# Nanobody design against an archaeal Roadblock/LAMTOR2 domain-containing protein

Target sequence: MSELSAVKSALDRIEAMEHVTDAALISRGGMFVMGSTPAEAHRETFSAMCAIILGAGQTVTADMRDRMERVKVMMGEKDLILMGAGPKYLVAVTSDSGVDEDKLDLEARDLTDRIESVL

Starting nanobody (both chains numbered sequentially): QVQLQESGGGLVQPGGSLRLSCAASGLTDNINFLGWFRQAPGKEREFVAMIALGGDLTDYADSVKGRFTISRDNGKNTVYLQMDSLKPEDTAVYYCAAIDPEYEDLTSPEAVASWGQGTQVTVSS

Computed backbone of the complex, before any changes:
């Protein structure tokens, strides 16, 4: 399996998790790389805004001298969860309530390790 | 529909360099990878390199790692394959490919949604 196919496979595992609707790999510059985004969203705008939200969270937590683990935006029926995936990427997940966040963290770390192998 | 136009093929001596270009148009939202495959006489098409159109994730066949570099223009759907330290075994028709990320193995020819017409690269003394 190629290294990019392994990255895609890791992202697919996140998308296949119970309670997950979408999982997207996005550059920190706000460009969509692969995966899925919510059908109601404009993909380019969604990707750009996710990168902005994560960056703001990173700035605030760094000013507080603490490590940011994730950003969660809670909506009426869905949650948007943003996690860093190394220094150049992030993963954006949309889910129902009840997603196993500990498992999500482990899968996001595996995705990050795959991305670092490609670089 | 997706259209791919290659250029830059030719004849080069062993150890030489060549740069291929591929201009892509008509890409759909679900086509986010462009790449290169090659086919030598009597062989099947084999993966060479690919690049994500968002960010700078790349992948290479083991046979070309360290010698070939895939890149793209910012804001354009043009990809390049810089081929250095060319060997006679690199002789092949090189095809630009638009890769469908729905496939499990992105390096398989079955993952290719659209092919270019191909450009001949010949490495000969």
């Amino acid at each position: 399996m190629s290294e990019l196919s392994a990255v895609k496979s890791a992202l697919d595992r996140i998308e296949a998790m119970e309670h997950v609707t979408d999982a997207a790999l996005i550059s920190r510059g706000g460009m969509f790389v692969m995966g899925s985004t919510p059908a109601e969203a404009h993909r380019e705008t969604f990707s750009a805004m996710c990168a902005i939200i994560l960056g703001a969270g990173q700035t605030v937590t760094a000013d507080m001298r603490d490590r940011m683990e994730r950003v969660k935006v809670m909506m009426g029926e869905k949650d948007l969860i943003l996690m860093g995936a190394g220094p150049k990427y992030l993963v954006a997940v949309t889910s129902d309530s009840g997603v196993d966040e500990d498992k999500l963290d482990l899968e996001a770390r595996d995705l990050t390790d795959r991305i670092e192998s490609v670089l | 529909q997706v259209q791919l136009q290659e250029s830059g093929g030719g004849l080069v001596q062993p150890g030489g360099s060549l740069r291929l270009s591929c201009a892509a148009s008509g890409l759909t939202d679900n086509i986010n990878f462009l790449g290169w495959f090659r086919q030598a006489p009597g062989k099947e098409r084999e993966f060479v390199a690919m690049i994500a159109l968002g960010g700078d994730l790349t992948d290479y066949a083991d046979s070309v790692k360290g010698r070939f570099t895939i890149s793209r223009d910012n804001g354009k759907n043009t990809v390049y394959l810089q081929m250095d330290s060319l060997k006679p075994e690199d002789t092949a028709v090189y095809y630009c490919a638009a890769i469908d990320p729905e496939y499990e193995d992105l390096t398989s020819p079955e993952a290719v949604a659209s092919w270019g017409q191909g450009t001949q690269v010949t490495v000969s003394s």

All structures and binding effects here are computed rather than measured, and would need checking by experiment.

## Round 1: L to Y at position 106

Tyrosine at this CDR3 position is expected to hurt. The binder's L106 rests against target K8 and hydrogen bonds through its backbone to target S5. Y106 instead lies against target L4 and S5 and bonds to their backbone, giving up K8. The ring may fit this helix less well than leucine. The starting design remains the parent sequence.

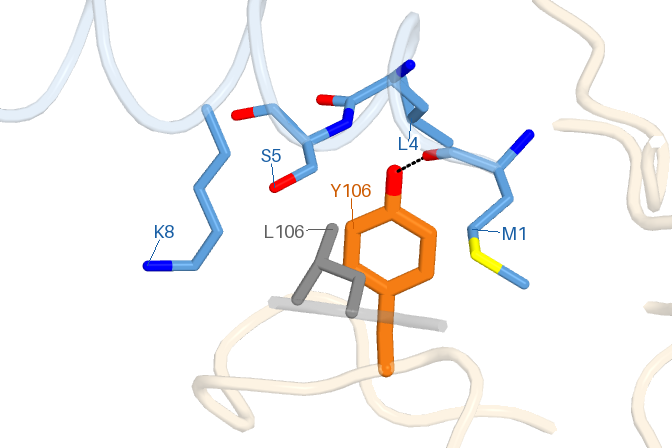
L to Y at position 106 near target M1, L4, S5 and K8, with the old side chain gray, the new one orange and target residues blue. These views use one predicted model apiece and draw its polar contacts as dashes; the text follows the consensus of the predictions, so the two can differ.

## Round 2: G to M at position 54

With methionine in CDR2, the modelled interface deteriorates. The binder's G54 only grazes target M31, F32 and V33. M54 settles against M31, but binder N32 loses target F32 and binder L57 loses target V118. The added bulk may displace more useful contacts, and glycine stays.

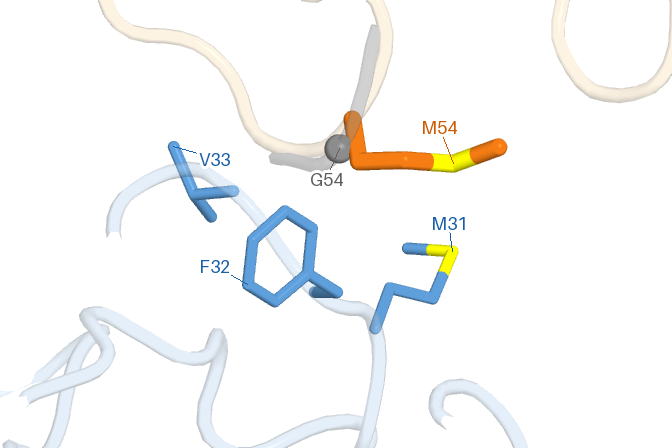
G to M at position 54, beside target M31, F32 and V33.

## Round 3: A to Y at position 52, L to A at position 57, D to L at position 59

These CDR2 substitutions are expected to hurt badly, leaving no reliable placement for the binder. In the parent sequence, A52 just brushes target V33, L57 nestles among target L4, Y89, V118 and L119, and D59 hydrogen bonds to target S2 and the backbone of E3 and L4. Losing both hydrophobic and polar anchors could explain the result, though no single substitution can be blamed. All are dropped.

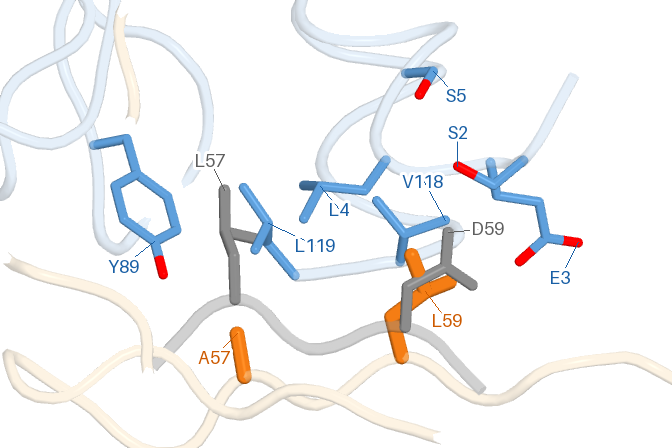
D to L at position 59 and L to A at position 57, with target S2, E3, L4, S5, Y89, V118 and L119.

## Round 4: D to E at position 29, M to F at position 50, E to L at position 102

The modelled interface deteriorates with this combination. In CDR1, the backbone hydrogen bond from D29 to target R43 fades to a glancing contact with E29. F50 meets target L4 as M50 does, position 102 stays marginal to target K8, and binder L57 loses target V118. The new side chains appear to add nothing that offsets these losses, so the parent sequence stands.

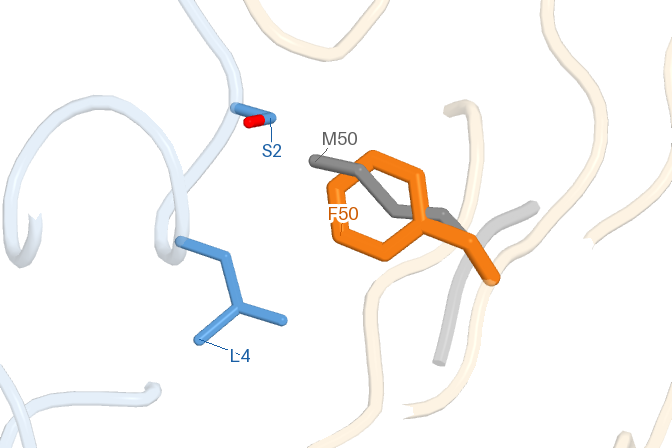
M to F at position 50, near target S2 and L4.

## Round 5: N to A at position 30, G to P at position 55, E to Q at position 102

Together these are expected to hurt severely, and no dependable complex emerges. The binder's N30, G55 and E102 only skim target R43, Y89 and K8, respectively, so lost contacts explain little. Proline might distort CDR2, but its effect is not isolated. None is kept.

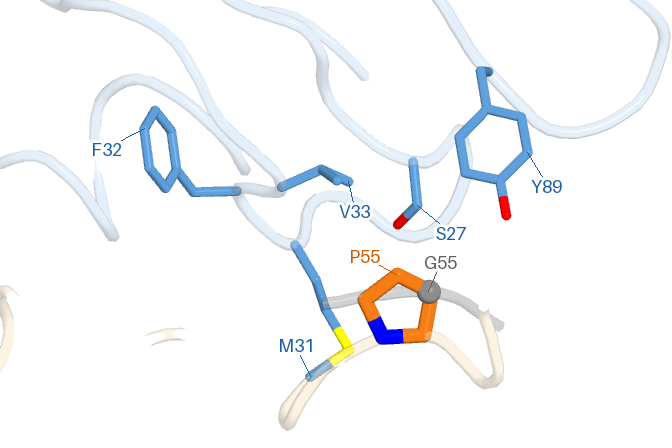
G to P at position 55, with target S27, M31, F32, V33 and Y89.

## Round 6: L to K at position 106

Lysine here is expected to hurt. It gives up leucine's contacts with target S5 and K8 and only brushes target L4. Binder E104 gains a salt bridge to K8, but binder D59 loses its bond to the L4 backbone. A positive charge may sit poorly so near K8, and leucine stays.

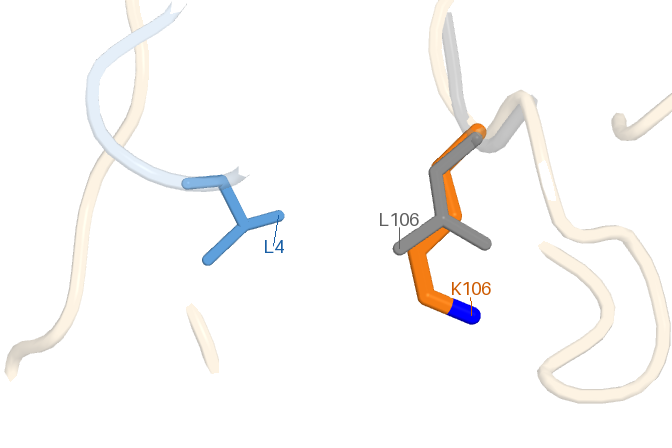
L to K at position 106 beside target L4, with the old binder overlaid on the new pose.

## Round 7: A to N at position 111

The modelled interface improves with asparagine in CDR3. Neither A111 nor N111 makes lasting contact with the target. Elsewhere, binder E104 now touches and hydrogen bonds to target S9, and binder L106 reaches target L4, while binder D59 rests less closely on target E3. The benefit is probably indirect, perhaps through the shape of the loop. This design becomes the parent sequence.

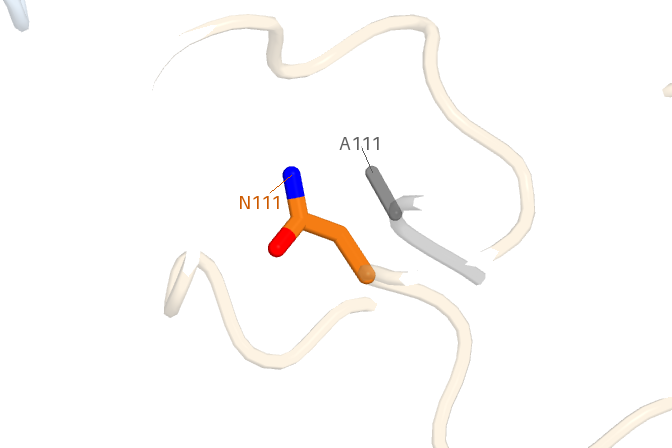
A to N at position 111, with no target residue near enough to draw.

## Round 8: T to I at position 107

This CDR3 substitution is expected to hurt. The binder's T107 lies at the fringe of target S2 and S5, and I107 presses against S2. Although binder P101 gains a backbone bond to target K8, binder L57 loses target V118 and binder E104 eases away from target S9. A hydrophobic side chain may gain little beside serines. Threonine is retained.

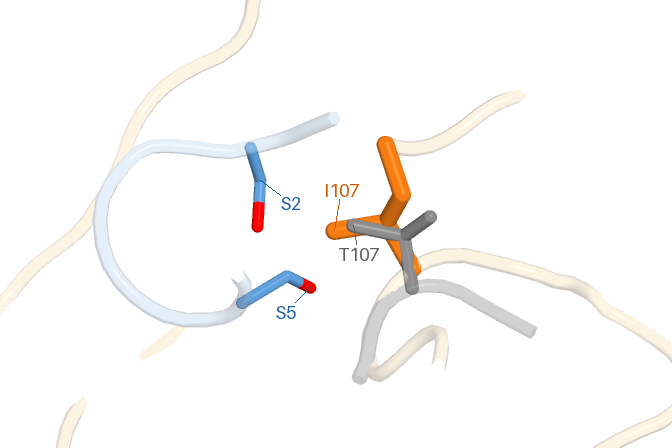
T to I at position 107, next to target S2 and S5.

## Round 9: D to V at position 56

With valine in CDR2, the modelled interface deteriorates sharply. The binder's D56 forms a salt bridge with target K88 and a backbone hydrogen bond to target Y89. V56 keeps the backbone bond but cannot pair with lysine, which suggests that the negative charge matters greatly. Aspartate stays.

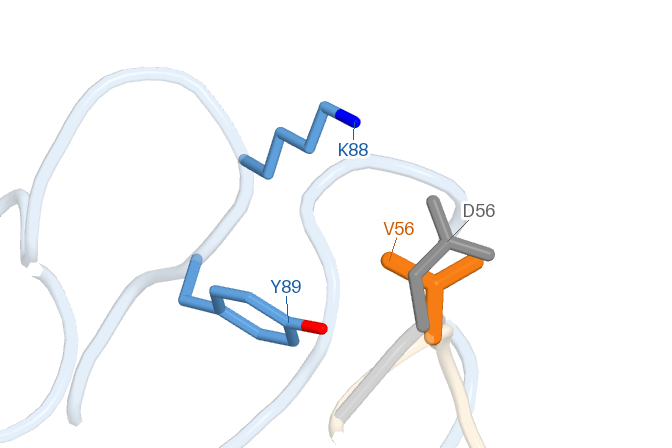
D to V at position 56, with target K88 and Y89.

## Round 10: E to D at position 102

Shortening this CDR3 side chain is expected to hurt. Both acids hardly reach target K8, so their own contacts do not explain the difference. Binder E104 loses its hydrogen bond and contact with target S9, hinting at a loop adjustment. The parent sequence is unchanged.

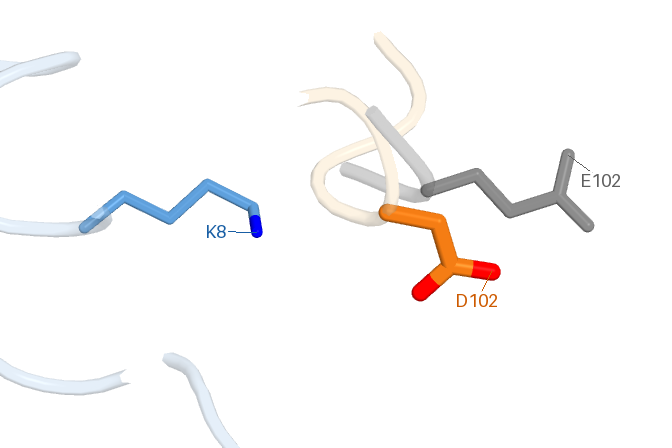
E to D at position 102, near target K8.

## Round 11: F to L at position 33

The modelled interface deteriorates when leucine replaces this CDR1 ring. The binder's F33 lies against target L4 and M34, whereas L33 holds no consistent contact. Binder N32 gains bonds to the target backbone, but binder D56 loses its links to target K88 and Y89. Leucine seems too small to span this hydrophobic patch, and phenylalanine is kept.

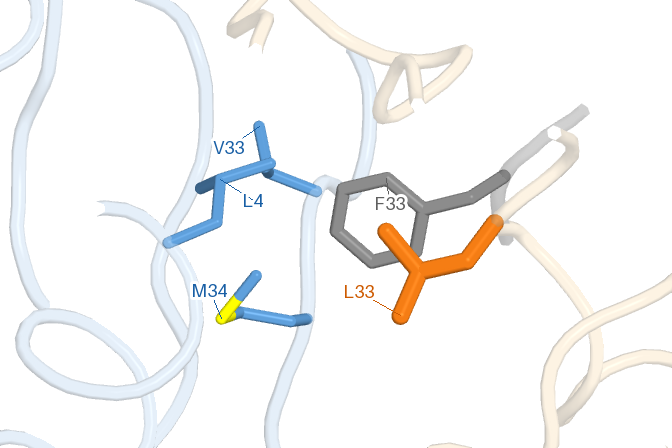
F to L at position 33, with target L4, V33 and M34.

## Round 12: D to S at position 29, F to Y at position 33, L to K at position 106

This set is expected to hurt considerably, and the binder shifts on the target. S29 lacks the bond that D29 makes to target R43. Y33 keeps target L4 and bonds to the backbone of target V33, but leaves M34. K106 loses leucine's hold on target L4, S5 and K8. Lysine is also unfavorable alone in round 6, though the shares here cannot be separated. The set is discarded.

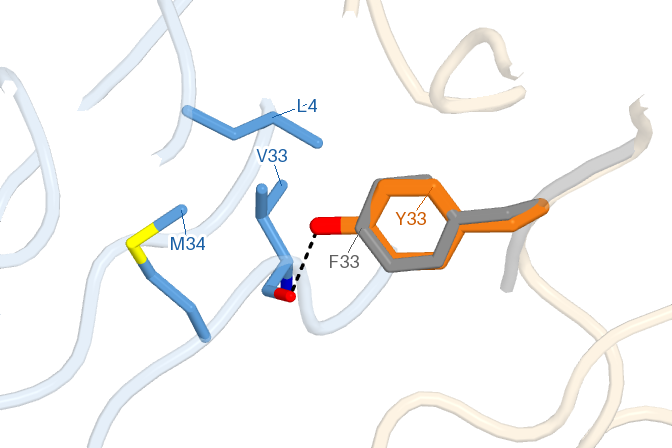
F to Y at position 33 near target L4, V33 and M34, with the old binder overlaid on the new pose.

## Round 13: F to M at position 33, D to V at position 59, E to S at position 102

The modelled interface deteriorates drastically, with no trustworthy binding arrangement. The set removes the ring that meets target L4 and M34, the carboxylate that bonds to target S2, E3 and L4, and a glutamate peripheral to target K8. Binder D59 lies near the like-charged E3, but its hydrogen bonds may outweigh that repulsion; this combination cannot settle the point. Nothing carries forward.

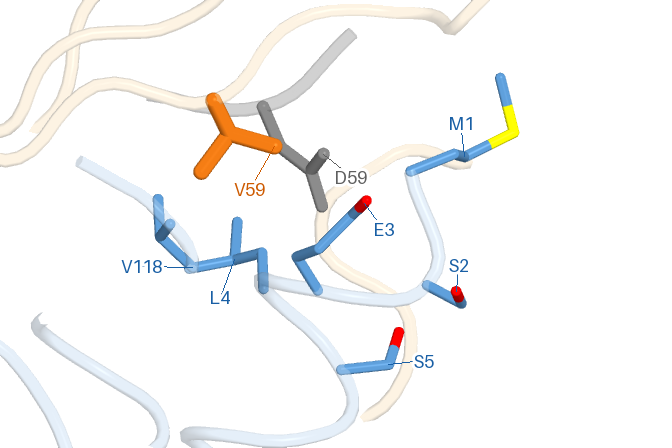
D to V at position 59, with target M1, S2, E3, L4, S5 and V118.

## Round 14: L to I at position 106

Isoleucine is expected to hurt substantially. The binder's L106 touches target L4, S5 and K8 and makes a backbone bond to S5, while I106 keeps only L4. As with tyrosine and lysine, the K8 contact disappears, suggesting that leucine's shape matters beyond its hydrophobicity. L106 remains.

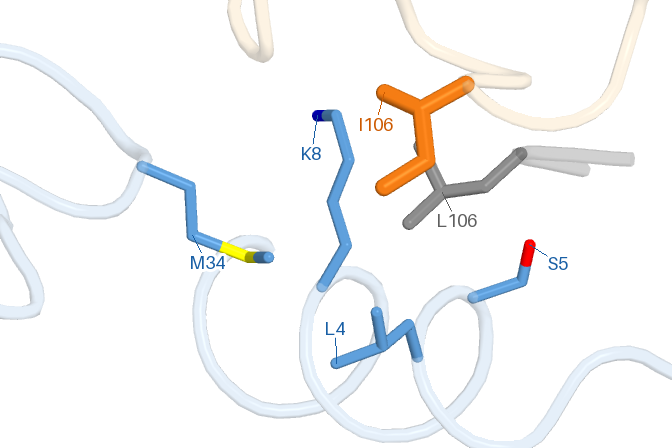
L to I at position 106, with target L4, S5, K8 and M34.

## Round 15: N to R at position 32

Arginine in CDR1 is expected to help. The binder's N32 simply rests against target F32. R32 keeps that contact, extends to target M34 and hydrogen bonds to the backbone of target F32 and V33. Binder P101 also gains contact with M34 and a backbone bond to target K8. These gains apparently outweigh the nearby positive charge of target R43, and R32 joins the parent sequence.

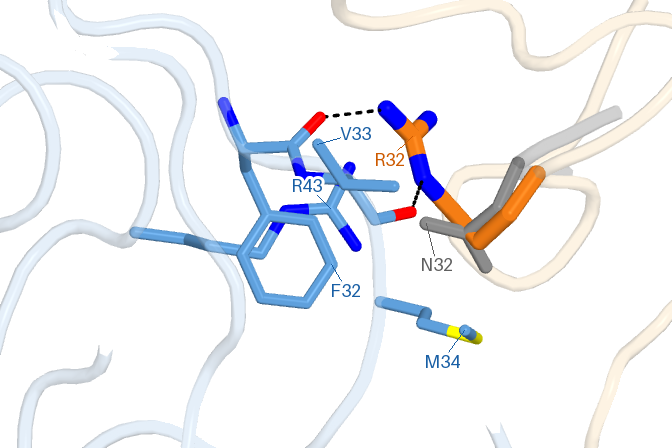
N to R at position 32, with target F32, V33, M34 and R43.

## Round 16: L to A at position 53, L to F at position 57, L to Y at position 106

With these substitutions the modelled interface deteriorates severely, and the binder's position becomes uncertain. In the parent sequence, L53 only skirts target M31, L57 fits against target L4, Y89 and V118, and L106 lies along target L4, S5 and K8. The rings may crowd both of the latter sites, but only tyrosine has been tried alone. All three leucines stay.

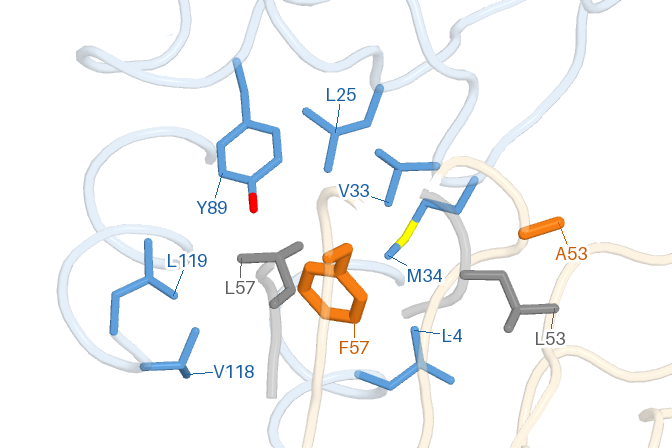
L to F at position 57 and L to A at position 53, with target L4, L25, V33, M34, Y89, V118 and L119.

## Round 17: R to S at position 32

Serine here is expected to hurt markedly. S32 still bonds to the backbone of target V33, but loses arginine's bond to target F32 and its contact with F32 and M34. Relief from repulsion by target R43 does not seem to compensate for the shorter reach. Arginine is retained.

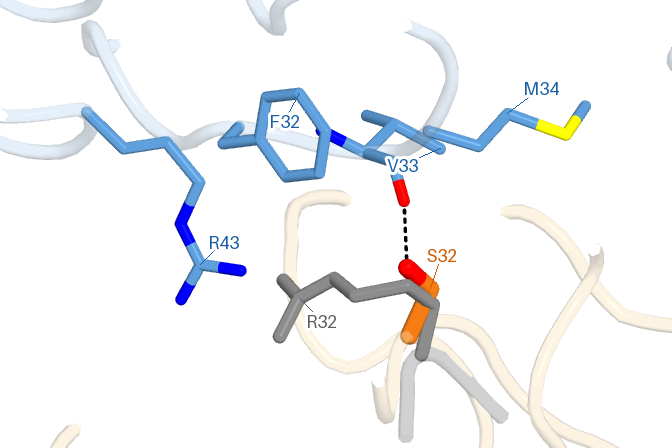
R to S at position 32, with target F32, V33, M34 and R43.

## Round 18: D to G at position 100, P to T at position 101, E to K at position 102

The modelled interface improves with this CDR3 combination. Neither D100 nor G100 engages the target consistently. T101 preserves proline's contacts with target K8 and M34, including the backbone bond to K8, while K102 loses glutamate's faint touch on K8. Binder D29 now rests against target R43 and forms a salt bridge with it. Altered loop flexibility or charge may contribute, but no substitution can be credited alone. All three are carried forward.

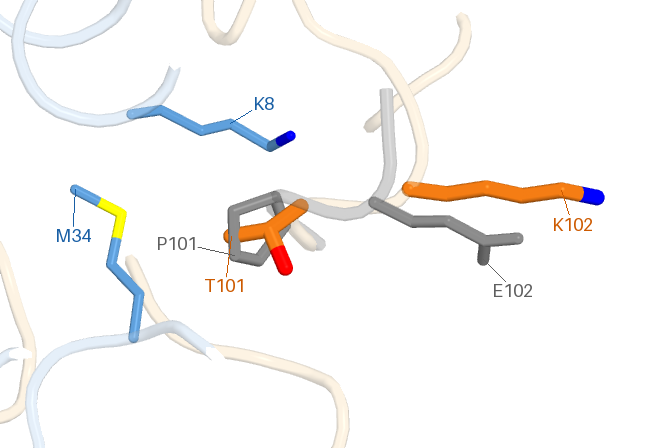
P to T at position 101 and E to K at position 102, near target K8 and M34.

## The final design and what the target wants

The best design comes from round 18 and differs from the start by R32, G100, T101, K102 and N111. Its interface is modelled with confidence and is predicted to be far better than the starting one.

Final sequence: QVQLQESGGGLVQPGGSLRLSCAASGLTDNIRFLGWFRQAPGKEREFVAMIALGGDLTDYADSVKGRFTISRDNGKNTVYLQMDSLKPEDTAVYYCAAIGTKYEDLTSPENVASWGQGTQVTVSS

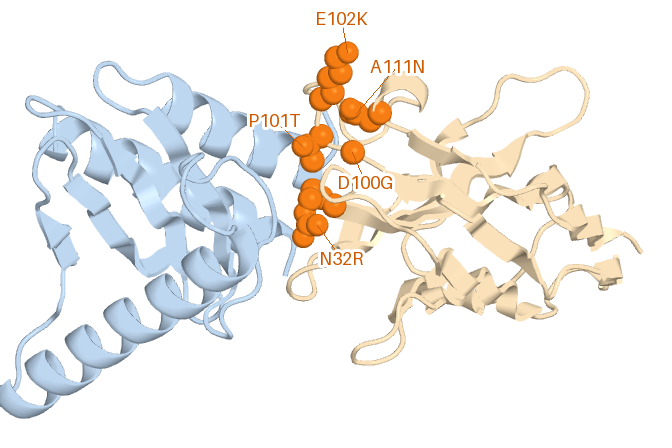
The whole final complex, with the target pale blue, the binder pale orange and side chains that differ from the start as orange spheres.

The predictions favor well-fitted hydrophobic side chains around target L4. Binder F33 bridges L4 and M34, M50 adjoins L4, L57 reaches L4, Y89, V118 and L119, and L106 follows the helix from L4 to K8. The evidence is clearest for phenylalanine at 33 and leucine at 106, since positions 50 and 57 change only in combinations.

Around this core, they favor an acid at binder position 56 for target K88, and a long hydrogen bond donor, arginine, at 32 for the backbone of target F32 and V33. The final model also pairs binder D29 with target R43, D59 with the backbone of target E3 and L4, and framework K65 with E3. In CDR3, T101 contacts target K8 and M34 and E104 bonds to target S9, while N111 appears to help indirectly.

The predictions argue against shrinking binder positions 32 or 33, removing the charge at 56, shortening glutamate to aspartate at 102, or replacing L106, even with isoleucine. Added hydrophobic bulk at 54 or 107 is also disfavored, as each new contact comes with losses elsewhere.